Biochemist: The target is an Actinomycetes protein annotated as containing a tetracyclin repressor SlmA-like C-terminal domain, and our sequence may be just one domain of it. The binder is a nanobody.

Target: MRGSGRMAALQLIEAIDQHGAERVSQVRDVLVRHPDVRVQDLDVAAELVVGTVELNTHKLMATPHPVQVERVEKELVAMITRYLHGDR

Starting nanobody: QVKLQESGGGLVQPGESLTLSCAVSVRGAVIARGGWYRQAPGKQREMVASISILGITNYLDSVKGRFTVSRDNTKNTVKLQMNSLKPEDTAIYYCNADIYRDDEDNNYWGQGTQVTVSS

A model of the two together, with the target as the first chain:
């Protein structure tokens, strides 16, 4: 039984929103729980995902256009999904 | 089967507060977007508040500063804190959410909870 890459991406983003200073640790926990995730360096992957989500969230909060928010969220989830499950 | 169940509605006086809660009926689901709509008799349904997967909120202008939408992912719920209630806030309040579960994204509505603000 394998988890969906989309479920992993959504749970990562959810954890980042919910866990302030513990965000990187919580993202690592999500990555460990999903055996289909293929990243070489969990610590760096967690840091990159957190940084990417936080930066884009801050940018969206500065210009809160609901349609643009939805479009960016969709692409961000897709990008993280592909990163977590795609090898070159 | 995914269902949304609202709670917390009721009858209150102007200036009082209520907290609405919307719970997802199943485990293994993520609320990708949650929100609250309301409909008063004879009026169109209108968006009141929403919260995205990133935690970004949006509010109807007439409720800004009085209402707060939030998400509790440990209980898989969306909440609406309604402060300084006015008679104009009287309506049926509906939870609406995009739920990801079993490799599918679907949008769901709750059955509604009545909020009545009277003098």
């Amino acid at each position: 039984m394998r988890g969906s890459g989309r479920m992993a991406a959504l749970q990562l983003i959810e954890a980042i929103d919910q866990h302030g200073a513990e965000r990187v640790s919580q993202v690592r926990d999500v990555l460990v729980r999903h055996p289909d995730v293929r990243v070489q360096d969990l610590d760096v992957a967690a840091e990159l995902v957190v940084g990417t989500v936080e930066l884009n969230t801050h940018k969206l909060m500065a210009t809160p256009h609901p349609v643009q928010v939805e479009r960016v969220e969709k692409e961000l989830v897709a990008m993280i999904t592909r990163y977590l499950h795609g090898d070159r | 089967q995914v269902k949304l169940q609202e709670s917390g509605g009721g009858l209150v006086q102007p200036g009082e507060s209520l907290t609405l809660s919307c719970a997802v009926s199943v485990r293994g689901a993520v609320i990708a977007r949650g929100g609250w709509y309301r409909q008063a008799p004879g009026k169109q349904r209108e968006m009141v508040a929403s919260i995205s997967i990133l935690g970004i909120t949006n509010y109807l202008d007439s409720v800004k500063g009085r209402f707060t939408v939030s998400r509790d992912n440990t209980k898989n719920t969306v909440k609406l804190q309604m402060n300084s209630l006015k008679p104009e806030d009287t309506a049926i309040y509906y939870c609406n959410a995009d739920i990801y579960r079993d490799d599918e994204d679907n949008n769901y509505w709750g059955q509604g909870t009545q909020v009545t603000v009277s003098s």

What is the site like?

Structural biologist: Mostly helical, with one short stretch of loop. On the target, hydrophobic residues such as Met7, Leu10, Ile13, Leu60, Met61, Val69 and Leu76 lie among the charged Arg6, Glu14, Asp17 and Glu73. Nanobody numbering simply runs along the chain. Every structure and outcome here is a computer prediction, with no binding measured.

Biochemist: Take Ile53Lys with Tyr100Leu. The nanobody's Ile53, in CDR2, rests on the target's Leu10 and Ile13, and Tyr100, in CDR3, on Arg6, Met7 and Leu10. Is this mutant predicted to outperform the starting design?

Structural biologist: No, it underperforms badly in the prediction, and no reliable pose emerges. Lysine would bring charge to a hydrophobic patch, and leucine gives up a broad aromatic face. Either could be responsible. The starting design remains the parent, the best so far, on which changes are made.

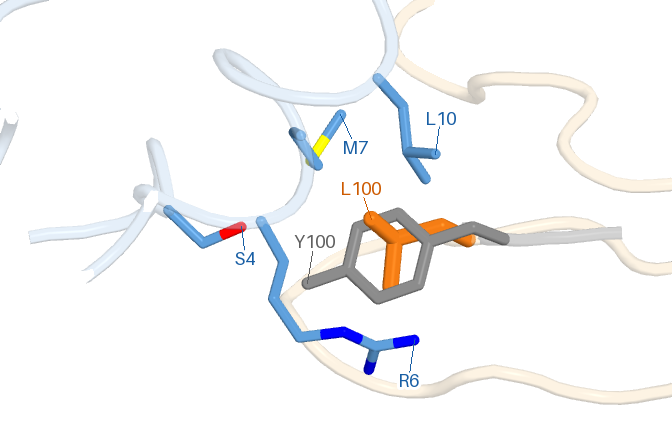
Tyr100Leu by the target's Ser4, Arg6, Met7 and Leu10, with the old side chain gray, the new one orange and target residues blue. Only one of the repeated predictions is pictured each time, with dashes for its possible hydrogen bonds; the discussion ignores those that don't recur across predictions.

Biochemist: Ser52 in CDR2 hydrogen-bonds to the target's Glu73, while Asp103 in CDR3 only grazes its Ser4. Does Ser52Leu with Asp103Ser leave predicted binding intact?

Structural biologist: Yes, essentially untouched, so the parent stays. Leu52 leans on Glu73, and Ser103 brushes the target's Gly3. The serine's hydrogen bond is gone, but the backbone of the nanobody's Ile53 and Leu54 now bonds to Glu73, which may compensate.

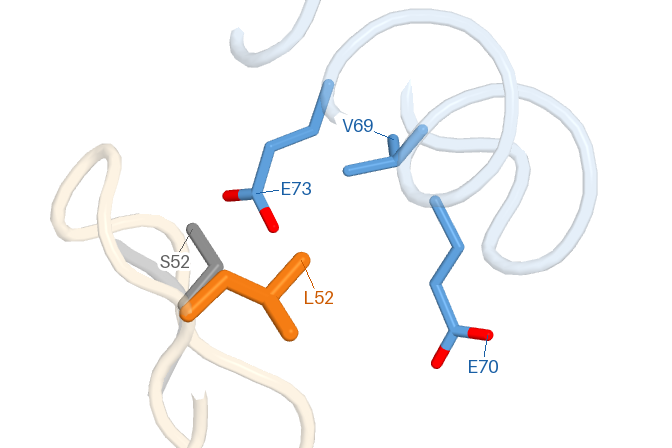
Ser52Leu beside the target's Val69, Glu70 and Glu73.

Biochemist: Gly55 in CDR2 hardly reaches the target's Asp17. Is Gly55Arg worth pursuing?

Structural biologist: Not on this parent; predicted binding is unchanged. Arg55 lies against Asp17 in a salt bridge, but the nanobody's framework Arg71 switches from Asp17 to Glu14. Its Ile53 gains Glu14, while Ile56 loses Met61 and Asn73 loses Gln18. The gains and losses plausibly cancel.

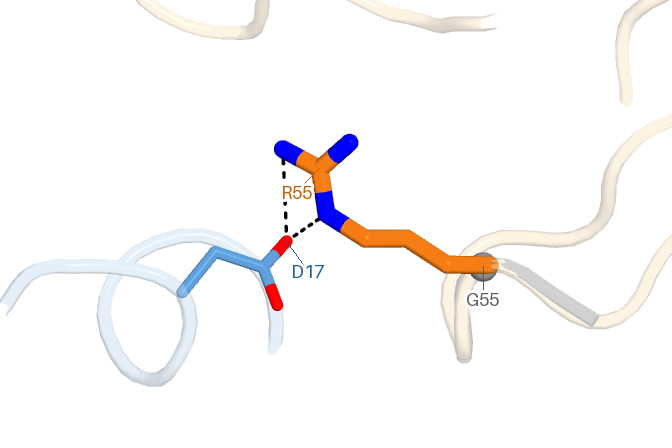
Gly55Arg next to the target's Asp17.

Biochemist: Say we engineer Asn58Asp into CDR2, where the asparagine just skims the target's Pro66. Gain, loss, or no real change?

Structural biologist: No real change is predicted, and we leave it behind. Asp58 finds no lasting partner. The nanobody's Arg71 also loses its salt bridge to Asp17, which suggests that bridge is dispensable.

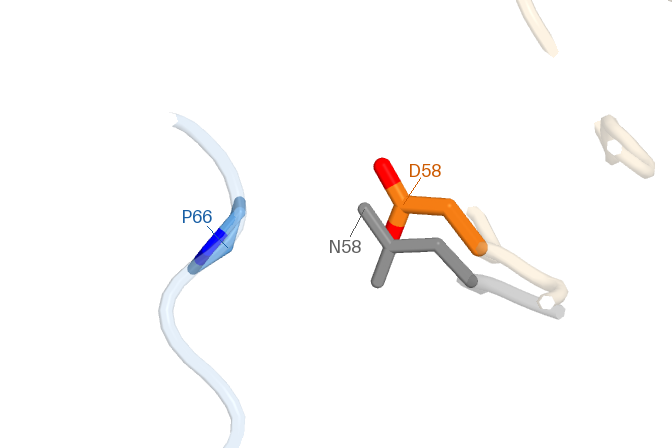
Asn58Asp near the target's Pro66.

Biochemist: The nanobody's Thr57, also in CDR2, has no consistent contact with the target. Would Thr57Pro be a stronger or weaker candidate?

Structural biologist: Stronger, the model suggests, and it becomes the parent. Pro57 settles against the target's Met61, although the bridge from Arg71 to Asp17 disappears. Proline's compact nonpolar ring suits methionine, and its restricted backbone may also steady the loop.

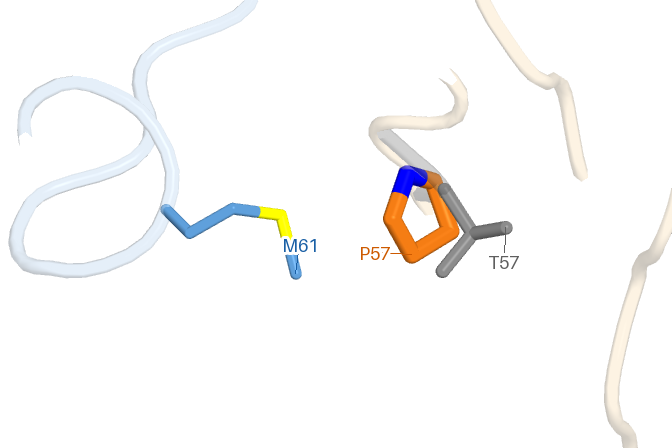
Thr57Pro beside the target's Met61.

Biochemist: In this parent, Gly55 still only brushes the target's Asp17. If I introduce Gly55Tyr, does binding go down?

Structural biologist: Yes, predicted binding drops, so glycine stays. Tyr55 hydrogen-bonds to the backbone of the target's Glu14, but the nanobody's Val30 loses contact with that residue. A rigid, uncharged ring may fit this acidic edge poorly, and a new hydrogen bond need not repay the disturbance.

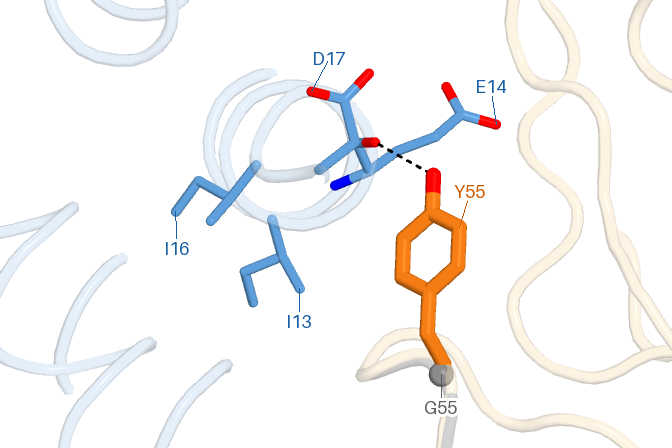
Gly55Tyr with the target's Ile13, Glu14, Ile16 and Asp17.

Biochemist: Gly28 in CDR1 makes only glancing contact with the target's Met7. Is it correct that Gly28Tyr outperforms the parent?

Structural biologist: No, predicted performance is on par, and the parent stands. Tyrosine gets no more purchase on Met7 than glycine does. The position seems too peripheral for added bulk to matter.

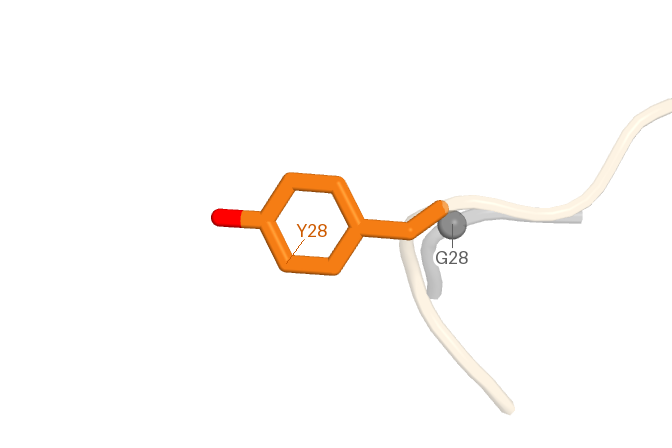
Gly28Tyr, with no target residue near enough to be drawn.

Biochemist: Val30 in CDR1 sits against the target's Met7, Leu10 and Glu14, and Asp103 skims its Gly3 and Ser4. Does Val30Tyr with Asp103His leave binding intact?

Structural biologist: No, the pair is predicted to impair it and is dropped. Tyr30 keeps valine's partners, adds Gln11 and hydrogen-bonds to the Leu10 backbone, while His103 rests on Gly3. The target's Glu73 gains a salt bridge from the nanobody's Arg33 and backbone bonds from Ile53 and Leu54. But Pro57 comes off Met61. Perhaps the nanobody shifts unfavorably, though we cannot say which change causes that.

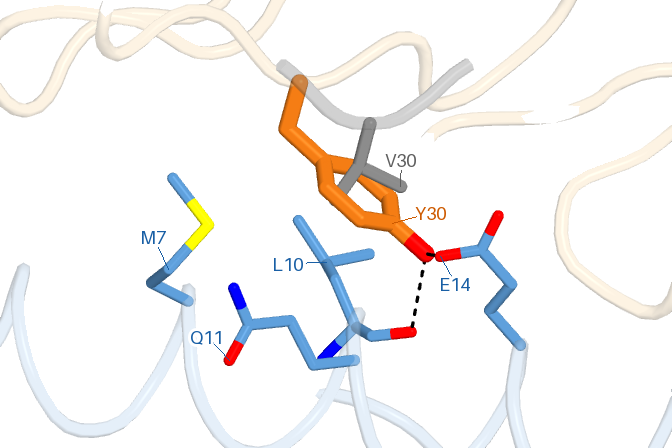
Val30Tyr among the target's Met7, Leu10, Gln11 and Glu14.

Biochemist: Leu54 in CDR2 nestles against the target's Thr57, Glu73 and Leu76. Is Leu54Asp worth pursuing?

Structural biologist: No, it is predicted to bind far worse, with no convincing placement on the target. Aspartate would remove hydrophobic packing and put a negative charge beside Glu73, and both are likely costly. Leucine stays.

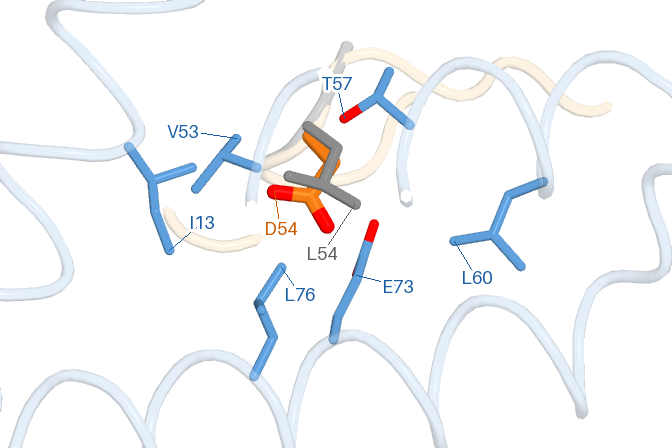
Leu54Asp laid onto the parent's pose, with the target's Ile13, Val53, Thr57, Leu60, Glu73 and Leu76.

Biochemist: Ile56 in CDR2 contacts the target's Thr57, Leu60, Met61 and Val69. Say we make Ile56Lys. Gain, loss, or no real change?

Structural biologist: A large predicted loss, so we keep isoleucine. The model cannot settle on a complex. Those target residues form a largely nonpolar surface, where lysine would probably have to shed water without a good partner for its charge.

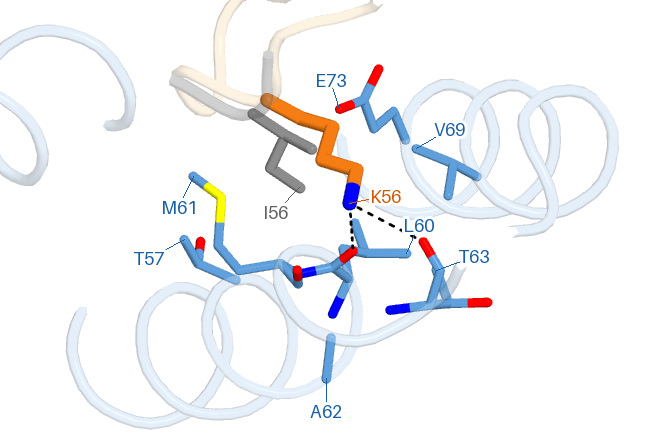
Ile56Lys with the target's Thr57, Leu60, Met61, Ala62, Thr63, Val69 and Glu73.

Biochemist: Back to Leu54, against the target's Thr57, Glu73 and Leu76. Would Leu54Trp be a stronger or weaker candidate?

Structural biologist: Much weaker in the prediction, again without a dependable pose, so the parent holds. Tryptophan is hydrophobic but probably too large. Taken with the aspartate result, this suggests a pocket that selects for size as well as nonpolar character.

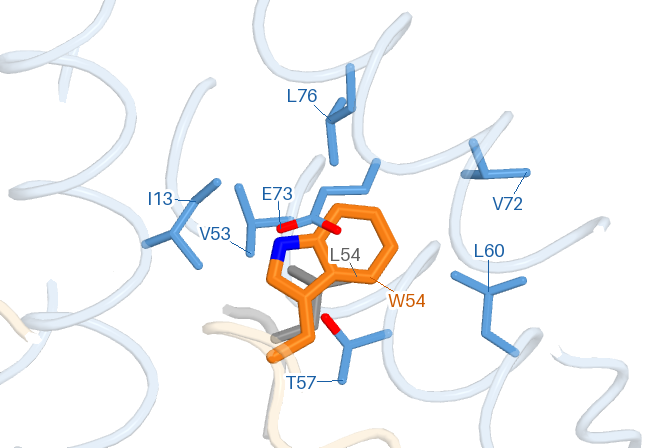
Leu54Trp with the target's Ile13, Val53, Thr57, Leu60, Val72, Glu73 and Leu76.

Biochemist: Gly55 remains just within reach of the target's Asp17. If I introduce Gly55Arg now, with Pro57 present, does binding go down?

Structural biologist: No, predicted binding goes up, and this is the new parent. Arg55 again lies against Asp17 in a salt bridge, this time with no contacts lost elsewhere. Arg71 has already let go of Asp17 in the proline parent, so the new bridge may be a net addition instead of a swap. A change that is neutral in one background can help in another.

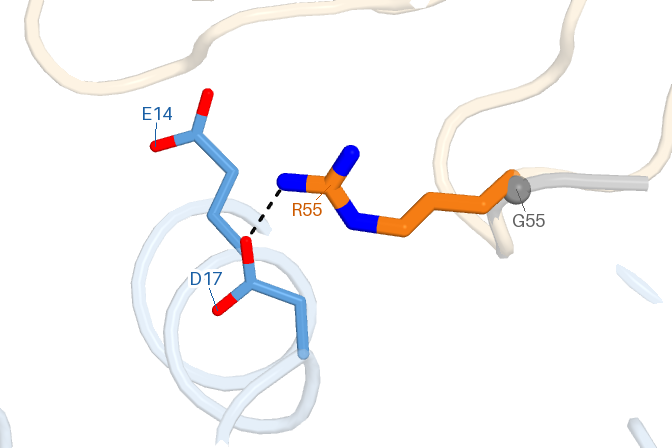
Gly55Arg beside the target's Glu14 and Asp17.

Biochemist: The nanobody's Pro57 rests on the target's Met61. Is it correct that Pro57Trp outperforms the parent?

Structural biologist: No, it is predicted to underperform by a wide margin, and proline stays. Trp57 still meets Met61. The nanobody's Ile53 gains the target's Val77, and the backbone of Ile53 and Leu54 bonds to Glu73, while Val30 loses Glu14. Those contacts hardly explain so large a drop; losing proline's hold on the loop shape might.

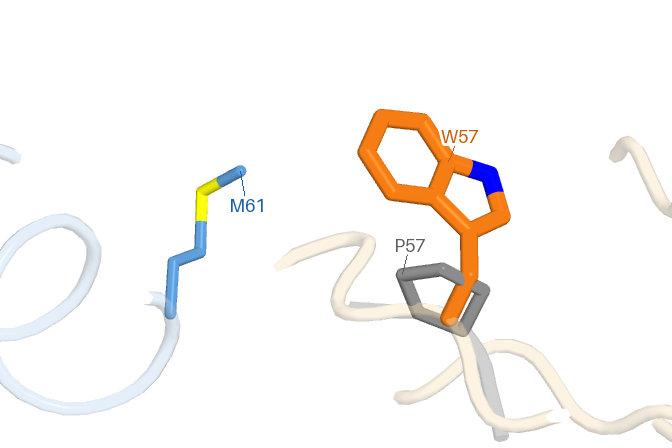
Pro57Trp against the target's Met61.

Biochemist: In this parent, Ile53 touches the target's Ile13 and Glu14. Tyr100 covers its Arg6, Met7 and Leu10 and hydrogen-bonds to the backbone of Gly5 and Arg6. Does Ile53Val with Tyr100His leave binding intact?

Structural biologist: No, the prediction has it impaired, so neither is kept. Val53 touches Leu10 and Ile13, and its backbone bonds to Glu73, which also gains a salt bridge from the nanobody's Arg33. His100 keeps tyrosine's packing partners and hydrogen-bonds to Arg6, but the backbone bonds go. Both replacements are smaller and may fit less snugly, though their effects cannot be separated.

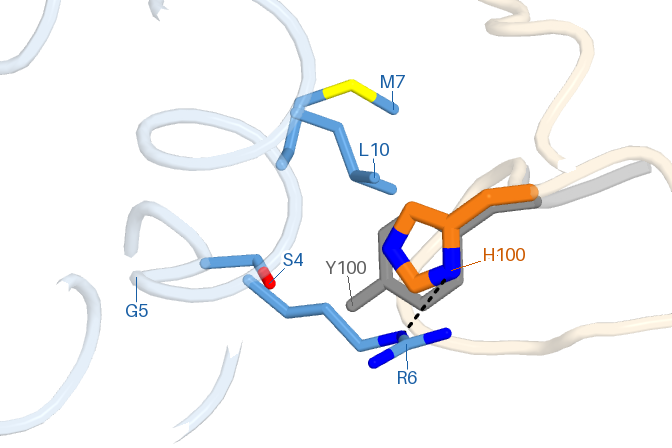
Tyr100His with the target's Ser4, Gly5, Arg6, Met7 and Leu10.

Biochemist: Ser52 hydrogen-bonds to the target's Glu73, and Arg55 pairs with its Asp17. Is Ser52Trp with Arg55His worth pursuing?

Structural biologist: No, predicted binding is far worse, with no trustworthy pose, and the parent stays. Histidine is shorter than arginine and mostly neutral, so it probably forfeits the salt bridge. Since glycine is tolerated there, I suspect crowding by tryptophan too, but the pair leaves that open.

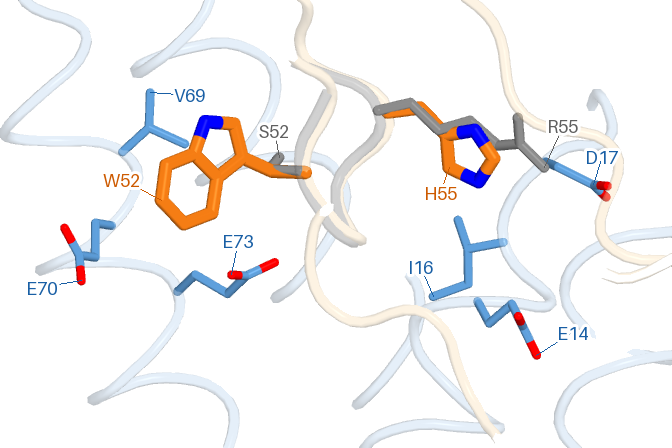
Arg55His and Ser52Trp with the target's Glu14, Ile16, Asp17, Val69, Glu70 and Glu73.

Biochemist: Ala32 in CDR1 has no regular target contact, and Ser52 still bonds to the target's Glu73. Say we combine Ala32Thr and Ser52Asn. Gain, loss, or no real change?

Structural biologist: A predicted gain, and both are carried forward. Thr32 reaches the target's Leu10, while Asn52 keeps the hydrogen bond to Glu73 and also lies against it. Each modest enlargement plausibly fills a gap, but neither can be credited alone.

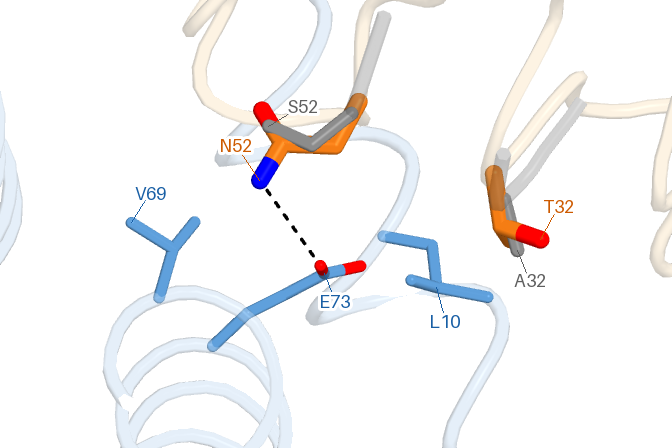
Ser52Asn and Ala32Thr with the target's Leu10, Val69 and Glu73.

Biochemist: Which design comes out best overall?

Structural biologist: That one, carrying Ala32Thr, Ser52Asn, Gly55Arg and Thr57Pro. It is predicted to bind far better than the start, though confidence in its interface is only moderate.

Final nanobody: QVKLQESGGGLVQPGESLTLSCAVSVRGAVITRGGWYRQAPGKQREMVASINILRIPNYLDSVKGRFTVSRDNTKNTVKLQMNSLKPEDTAIYYCNADIYRDDEDNNYWGQGTQVTVSS

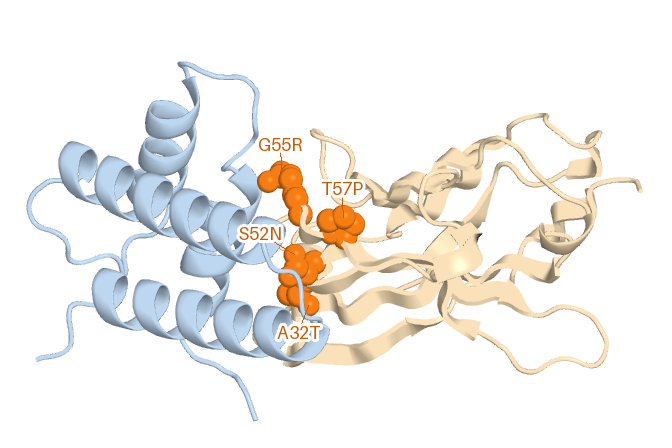
The whole final complex, with the target pale blue, the nanobody pale orange and side chains that differ from the start as orange spheres.

Biochemist: So what does this target want from a binder?

Structural biologist: The predictions favor a core of medium-sized aliphatic residues in CDR2: Leu54 toward the target's Glu73 and Leu76, and Ile56 on its Thr57, Leu60, Met61 and Val69. Beside them, a compact Pro57 meets Met61.

With that proline present, they favor arginine at nanobody position 55, facing the acidic edge. In the final model it hydrogen-bonds to the backbone of the target's Glu14 and Ile16 instead of bridging to Asp17, and Arg71 pairs with Glu14. The small polar Asn52 on Glu73 and Thr32 on Leu10 are favored as a pair.

Along the target's first helix, the best model keeps the hydrophobic Val30 and Ile53, the aromatic Tyr100, and a salt bridge from Asp105 to Arg6, though none of these is varied alone. Nanobody positions 28, 58 and 103 look peripheral.

The predictions disfavor aspartate at nanobody position 54, lysine at 56, and large aromatics at 54, 55 or 57. On this surface, close fit appears to count for more than extra contacts.